Side-chain replacements in an antibody Fv against a DUF5615 domain-containing protein

The target is a DUF5615 domain-containing protein from Gammaproteobacteria.

Target sequence: MLLIDENLSYKLAARLNNDFQDTVAVARLPSLGEGAPDTAVWEYAKEHGLTLLTKDKDFVDYWKRFGPPPKVIRLEIGNSRLQASEALVRNNKNLIFQFINTPQQGLLFLNGG

Starting Fv, numbered sequentially along each chain: VH: EVQLVESGGGLVQPGKSLKLSCEASGFSVRFNFMHWVRQAPGRGLESVAYIYPLESKTKYADAVKGRFTVSRDNAKNLLFLQMNILKSEDTAMYYCARLFDSPGYWGQGTMVTVSS VL: DIQMTQSPSSLPASLGDRVTINCQASQDIGDELNWYQQKPGKAPKLLIYYADSLEDGVPSRFSGSGSGRDSSFTISSLESEDIGSYYCQQVDPDSSTFGPGTKLEIK

Folding the sequences together gives this model.
Amino acid sequence: MLLIDENLSYKLAARLNNDFQDTVAVARLPSLGEGAPDTAVWEYAKEHGLTLLTKDKDFVDYWKRFGPPPKVIRLEIGNSRLQASEALVRNNKNLIFQFINTPQQGLLFLNGG
Amino acid sequence: EVQLVESGGGLVQPGKSLKLSCEASGFSVRFNFMHWVRQAPGRGLESVAYIYPLESKTKYADAVKGRFTVSRDNAKNLLFLQMNILKSEDTAMYYCARLFDSPGYWGQGTMVTVSS
Amino acid sequence: DIQMTQSPSSLPASLGDRVTINCQASQDIGDELNWYQQKPGKAPKLLIYYADSLEDGVPSRFSGSGSGRDSSFTISSLESEDIGSYYCQQVDPDSSTFGPGTKLEIK
């Protein structure tokens, strides 16, 4: 189950649902919503067993300091369009599922190459 | 492979209660906005109630507020609509739906008739 | 709650026509609007989400546009299977309101 951080388009959850059912955007959650601090997003993902999908390097720092859970997928994609983010995630579908299901893995980097 | 199957409709008298159920397969009700939408015979669609993903927040149409309760059982993947103090204007086909997202999914509906 | 209106309420059209249905919200809803088709006797079906995004498996003759208060839905060339009712829906997580519907008929 993916939690889509605010630095990604909220439309990304809808576009990914064919491949990653049960994707939720931070902006659509009552206890978080728009402008939620990174600490709240981190604790929410931890509490609900969600894997965080983000472009934000700060969550890599959170992973380094606090460890999993939650698992973090960091998209290393700069000023990218929605279609590029969608394609990056879809092209790595099997890797992402393997990552989510491997207990010892807590951080995954995906890049455009 | 996704299915939404409503059940529990029927003929009831005004003032009585009825509980609708919806079984979801192919996705989890826990992680999705889950909706009840109704359509009176010959009329348009009306949003009745929905429940937020992961949390217990719910929303209701003004016409049913205080009488209807939406809930879910995440372990059984079920959505419910408890309908209390039924009125003749509640007569409609009731659809279970996953809305606010793509793909959008609808059940085939269950008919509720409120009549003396 | 947000009020939604649609125009026209009934639309007779000929095969091959370009058909446009309009939807208006009582306030700015951005692109948070969906379009549904309901064929007679069937459950509704999502066609367009977030104003202009085409649902998978929906023919390319269907399209949507708009932002703010005004949105439109277009069938570029009407086919006989397009008979039915069409609904817009405001889809803000805090509010969900359907438009009153447009009945599309082949004349």

All structures and outcomes here are computed predictions, not measurements of binding.

1. Light-chain V91F, in CDR-L3, ranks higher than the starting design and becomes the reference. Val91 has no steady contact, and Phe91 only grazes target Arg28. Nearby, however, light-chain Glu32 gains a salt bridge and Tyr50 a hydrogen bond to that arginine, while heavy-chain Arg98 hydrogen-bonds to target Gln21. The ring may act indirectly, by positioning its neighbours.

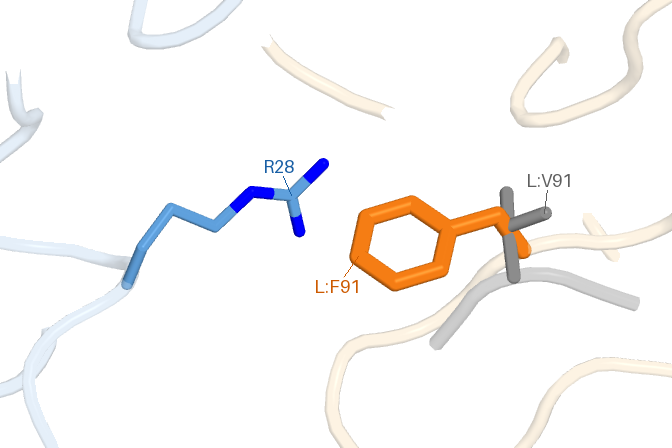
Light-chain V91F beside target Arg28, with the old side chain gray, the new one orange and the target blue. The close-ups each come from a single predicted structure, whose polar contacts are dashed; some don't hold up in repeat predictions, and the text doesn't count them.

2. With heavy-chain D101Y, in CDR-H3, the modelled interface deteriorates. Asp101 forms a salt bridge with target Arg28 and a main-chain hydrogen bond with Ala14; tyrosine merely rests against Ala14. Heavy-chain Phe33 and light-chain Tyr50 also lose their contacts with Arg28, suggesting that the bulky ring disturbs the arginine's surroundings.

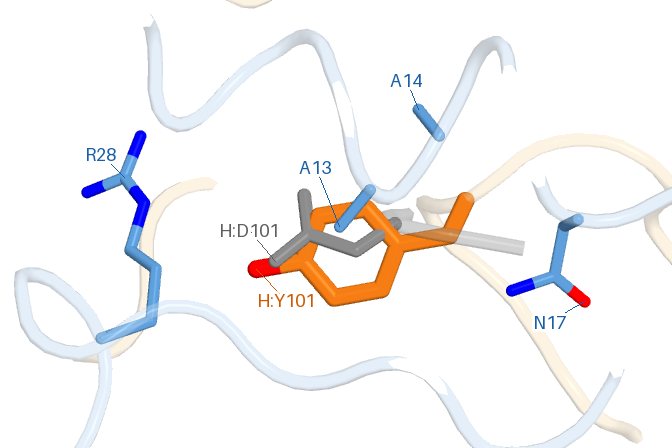
Heavy-chain D101Y with target Ala14, Asn17 and Arg28.

3. Heavy-chain L54Y and S102D with light-chain P93W rank far lower. In the reference, Leu54 lies among target Val24, Leu29, Tyr44 and His48, Ser102 skims Ala14 and Asn17, and Pro93 meets Arg28. The variant cannot be placed reliably on the target. Crowding by the larger rings is plausible, but no single replacement can be blamed.

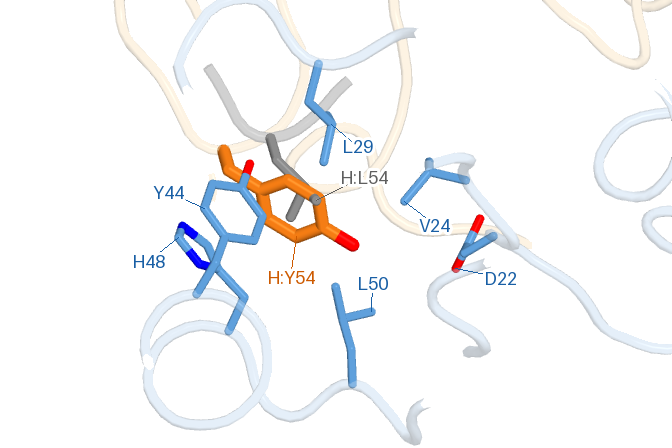
Heavy-chain L54Y with target Val24, Leu29, Tyr44 and His48.

4. Heavy-chain F31M and D101N with light-chain Y50F come out ahead in the prediction and form the new reference. In CDR-H1, flexible Met31 keeps the phenylalanine's contacts with target Asp22 and Leu50 and adds nonpolar Met1 and Val24. Asn101 gives up its links to Ala14 and Arg28 and lies against Asn17. Phe50 stays against target Tyr10, Lys11 and Ala14 without the hydrogen bond to Arg28, and heavy-chain Ser28 loses a hydrogen bond to Asp22. Better packing may outweigh the polar losses, though the contributions cannot be separated.

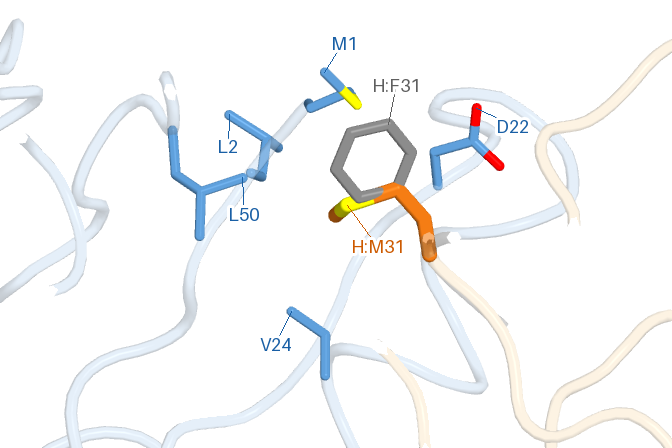
Heavy-chain F31M with target Met1, Asp22, Val24 and Leu50.

5. Combining heavy-chain N32Y and L54Q with light-chain F50R makes the modelled interaction much weaker. No dependable binding geometry emerges. Each replacement alters an established contact: the hydrogen bond from Asn32 to target Asp22, the nonpolar fit of Leu54, and the ring of Phe50 against the target helix. Any could contribute.

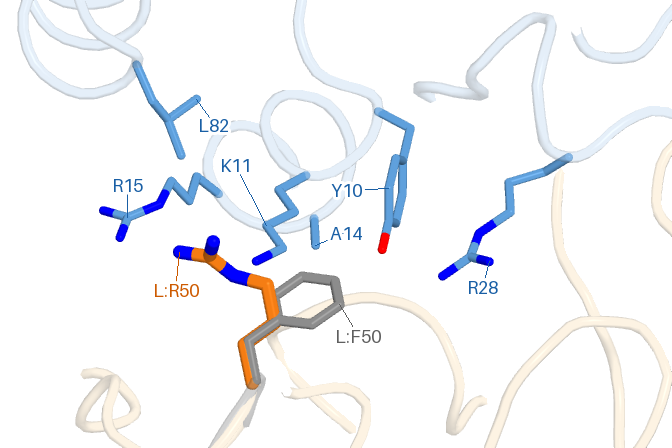
Light-chain F50R, laid onto the earlier design's pose, with target Tyr10, Lys11 and Ala14.

6. Light-chain F50R alone also ranks far lower. The prediction again finds no convincing placement, so this replacement is enough to cause such a loss. It exchanges a ring fitted against target Tyr10, Lys11 and Ala14 for a positive charge, which nearby Lys11, Arg15 and Arg28 probably repel.

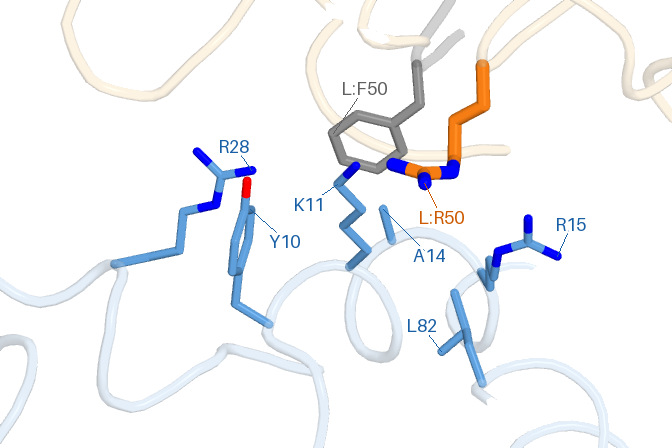
Light-chain F50R with target Tyr10, Lys11, Ala14, Arg15 and Arg28.

7. Heavy-chain G26D leaves the ranking essentially unchanged. Glycine and aspartate alike only brush target Gln21, so the added charge has no evident partner at this edge of CDR-H1. Heavy-chain Met31 loses contact with target Val24 at no apparent cost.

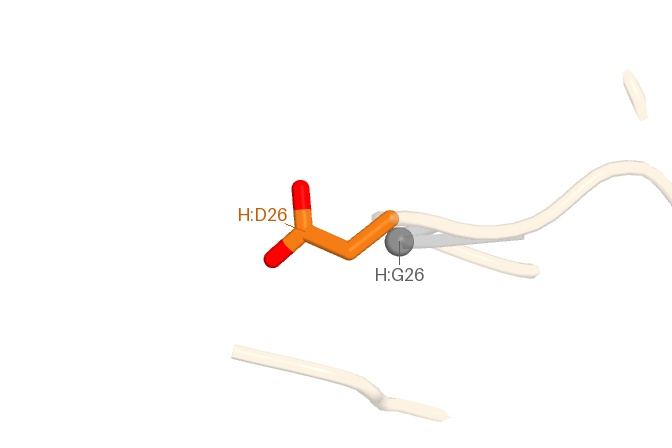
Heavy-chain G26D, with no target residue close enough to be drawn.

8. For heavy-chain E55Q and P103Q with light-chain D56Q, the modelled interface deteriorates sharply. Glu55, in CDR-H2, hydrogen-bonds to target Tyr44 and to both the side chain and backbone of Ser31; glutamine loses the Tyr44 and backbone bonds. Gln103 adds hydrogen bonds to target Asn18 and Gln21, and Gln56 keeps one to Asn18. Other contacts shift both ways, with heavy-chain Phe33 leaving Arg28. The lost carboxylate network is a plausible cause, although it is not tested alone.

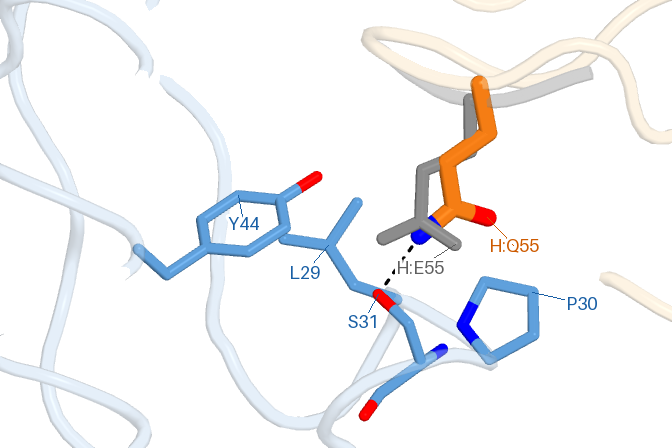
Heavy-chain E55Q with target Pro30, Ser31 and Tyr44.

9. Heavy-chain N101S and S102D with light-chain F50Y come out behind in the prediction. Ser101 has less contact with target Asn17 than asparagine does, and Asp102 finds no charged partner. Tyr50 regains its hydrogen bond to Arg28 but leaves Ala14, while heavy-chain Met31 leaves Val24. The restored bond may not compensate for looser packing.

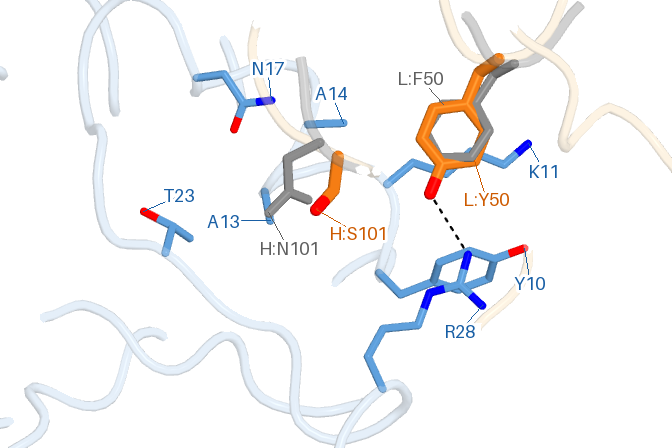
Light-chain F50Y and heavy-chain N101S with target Ala14, Asn17 and Arg28.

10. Heavy-chain N101D and P103L with light-chain F50Y rank about level with the reference. Asp101 recovers the salt bridge to target Arg28, but Leu103 loses the proline's contacts with Asn17 and Asn18, and Tyr50 again leaves Ala14. Gains and losses may cancel, and the reference stands.

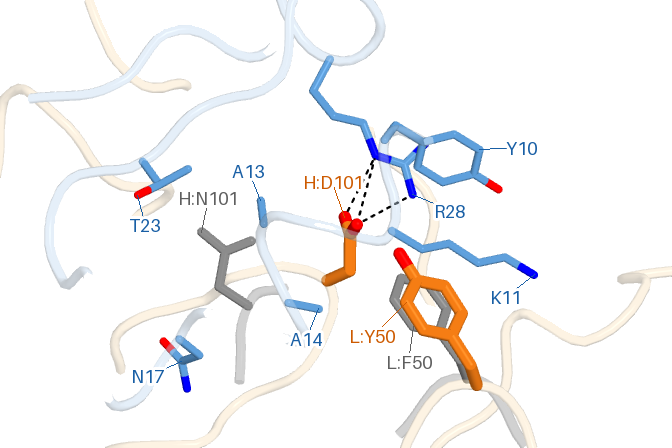
Light-chain F50Y and heavy-chain N101D with target Ala14, Asn17 and Arg28.

11. The modelled interaction gets much weaker with heavy-chain F33G, L54F and S102T. Glycine removes the ring that lies against target Arg28. Phe54 keeps Tyr44 and His48 but trades Leu29 for Val24 and Leu50, both of which heavy-chain Met31 loses; Glu55 also stops packing against Tyr44. Thr102 remains marginal. A gap beside Arg28 and crowding around position 54 could both matter, despite new hydrogen bonds elsewhere.

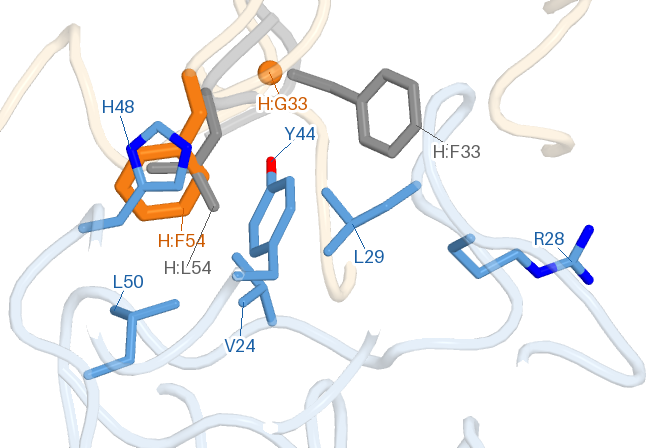
Heavy-chain L54F and F33G with target Val24, Arg28, Tyr44, His48 and Leu50.

12. With heavy-chain Y52W and S102G and light-chain S53F, the modelled interface improves, and this variant becomes the reference. Trp52 keeps the tyrosine's contact with target Pro30 and adds a hydrogen bond to the Arg28 backbone, which its indole NH can donate. In CDR-L2, Phe53 exchanges the serine's hydrogen bond to Arg15 for packing against Lys11, Arg15 and Leu82; the long stems of basic residues offer a ring nonpolar surface. Gly102, like serine, makes little contact. Credit belongs to the combination.

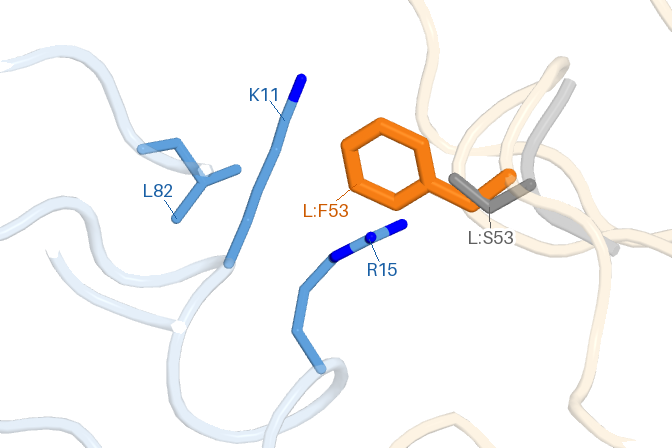
Light-chain S53F with target Lys11, Arg15 and Leu82.

13. Heavy-chain P103Q alone makes no appreciable difference to the ranking. Glutamine keeps the contact with target Asn17 and hydrogen-bonds to it, as does the backbone of heavy-chain Gly102. Such bonds may do little more than replace bonds to water. This tolerance suggests that the loss in variant 8 stems from its other replacements, although the reference differs.

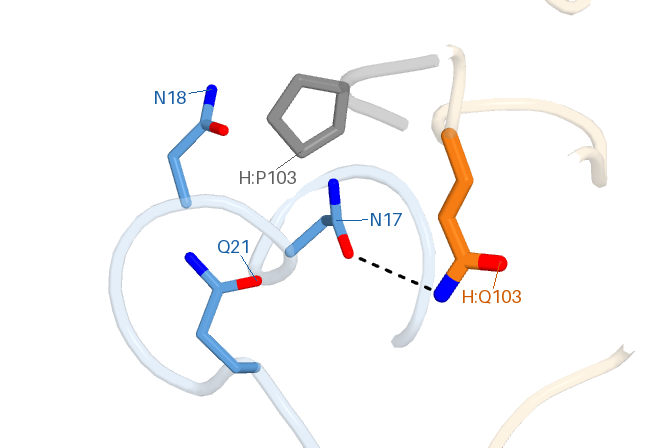
Heavy-chain P103Q with target Asn17, Asn18 and Gln21.

14. Heavy-chain R30I with light-chain E32S and Y49R falls far behind in the prediction. Ile30 loses the hydrogen bond to the target His48 backbone, and Ser32 loses the salt bridge to Arg28 and the hydrogen bond to Tyr10. Framework Arg49 bonds to the Ala14 backbone in place of the tyrosine's packing, and light-chain Phe53 leaves Lys11. Removing an acid and adding a base probably suits this positive surface poorly, but the effects are not isolated.

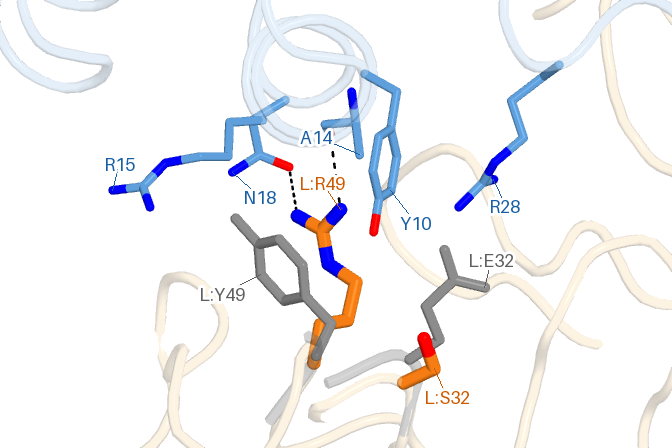
Light-chain Y49R and E32S with target Tyr10, Ala14, Arg15 and Arg28.

15. Light-chain F53Y ranks about the same as the reference. The ring still covers target Arg15 and Leu82 but leaves Lys11. Light-chain Tyr49 gains a hydrogen bond to Arg15, while Phe50 loses contact with Ala14. The hydroxyl brings no net predicted benefit.

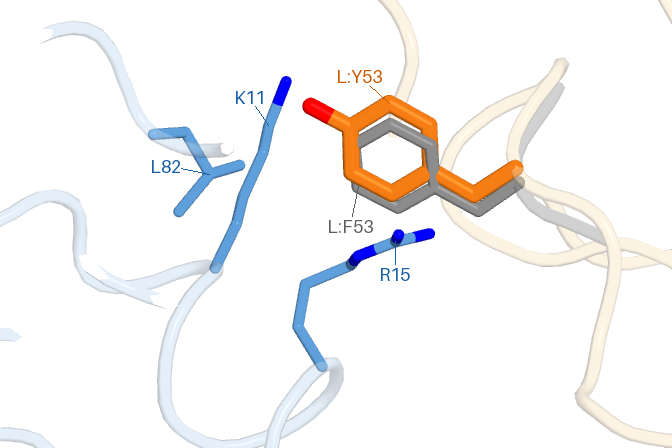
Light-chain F53Y with target Lys11, Arg15 and Leu82.

16. After heavy-chain S28Y, the modelled interaction is about as strong as before. The backbone hydrogen bond to target Asp22 persists, and the ring adds contact with Met1 and Asp22. Heavy-chain Arg30 swaps its His48 bond for contact with Met1, and Leu54 leaves Leu29, perhaps offsetting the gain.

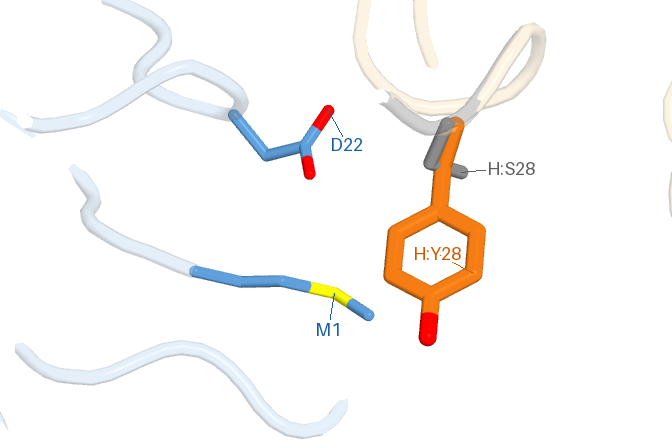
Heavy-chain S28Y with target Met1 and Asp22.

17. Light-chain F53W neither improves nor worsens the modelled interface appreciably. Tryptophan meets target Lys11, Arg15 and Leu82 just as phenylalanine does. With tyrosine also tolerated, the site seems to accept aromatic rings without rewarding extra size.

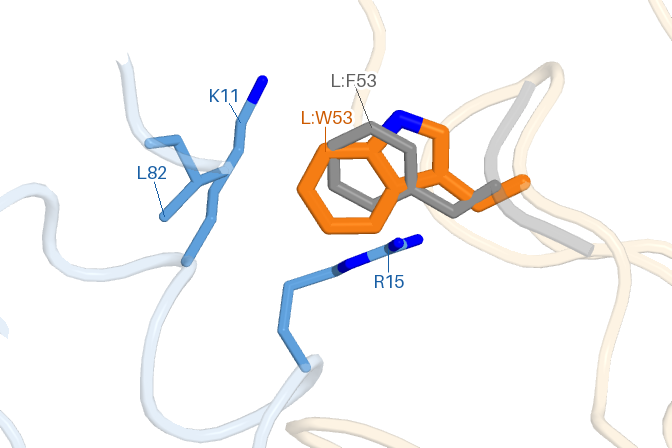
Light-chain F53W with target Lys11, Arg15 and Leu82.

18. Heavy-chain R30I, F33L and N101R rank far lower. Ile30 forfeits the bond to target His48, Leu33 lacks the phenylalanine's contact with Arg28, and heavy-chain Leu54 leaves Leu29. Arg101 reaches target Thr23 and bonds to its backbone, but brings positive charge near Arg28. Lost contacts and repulsion may both contribute.

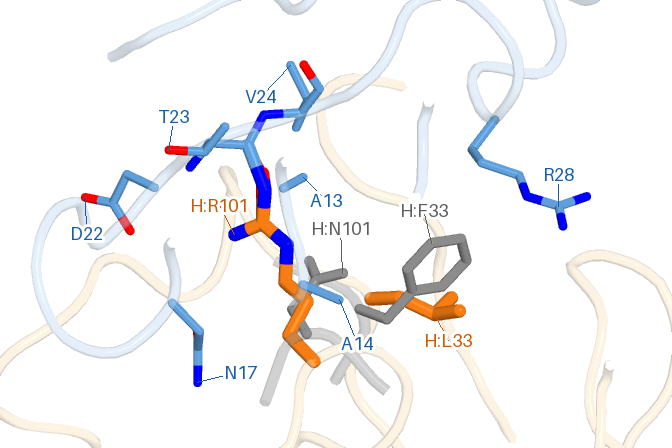
Heavy-chain N101R and F33L with target Thr23 and Arg28.

The best design is variant 12, which ranks far higher than the start and has a confidently predicted interface. It carries heavy-chain F31M, Y52W, D101N and S102G, and light-chain Y50F, S53F and V91F.

Final sequence: VH: EVQLVESGGGLVQPGKSLKLSCEASGFSVRMNFMHWVRQAPGRGLESVAYIWPLESKTKYADAVKGRFTVSRDNAKNLLFLQMNILKSEDTAMYYCARLFNGPGYWGQGTMVTVSS VL: DIQMTQSPSSLPASLGDRVTINCQASQDIGDELNWYQQKPGKAPKLLIYFADFLEDGVPSRFSGSGSGRDSSFTISSLESEDIGSYYCQQFDPDSSTFGPGTKLEIK

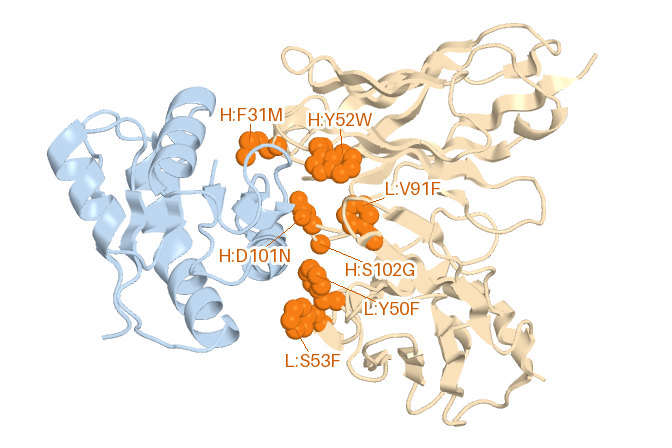
The final complex, with the target pale blue, the binder pale orange and side chains that differ from the start as orange spheres.

The predictions favor surrounding target Arg28 with rings and an acid: heavy-chain Phe33, Phe100 and Trp52, and light-chain Pro93 and Glu32, apparently assisted by Phe91. A further salt bridge from heavy-chain position 101 is dispensable. Along the target helix bearing Lys11, Ala14 and Arg15, they favor aromatic side chains at light-chain positions 49, 50 and 53, flanked by Asp31 and Asp56, which pair with target Lys11 and Arg90.

Across the site, the favored heavy chain places flexible Met31 against target Leu50, compact Leu54 against Leu29, Tyr44 and His48, and the Glu55 carboxylate at Ser31 and Tyr44. Arg30 and Asn32 supply hydrogen bonds to target His48 and Asp22. Much of this evidence comes from combined replacements.

The predictions disfavor arginine at light-chain position 50 and tyrosine at heavy-chain position 101, each tested alone. Less certainly, they argue against shrinking heavy-chain Phe33, replacing its Arg30 or Leu54, and neutralizing heavy-chain Glu55 or light-chain Glu32. The single replacements tried at heavy-chain positions 26, 28 and 103 offer no predicted gain.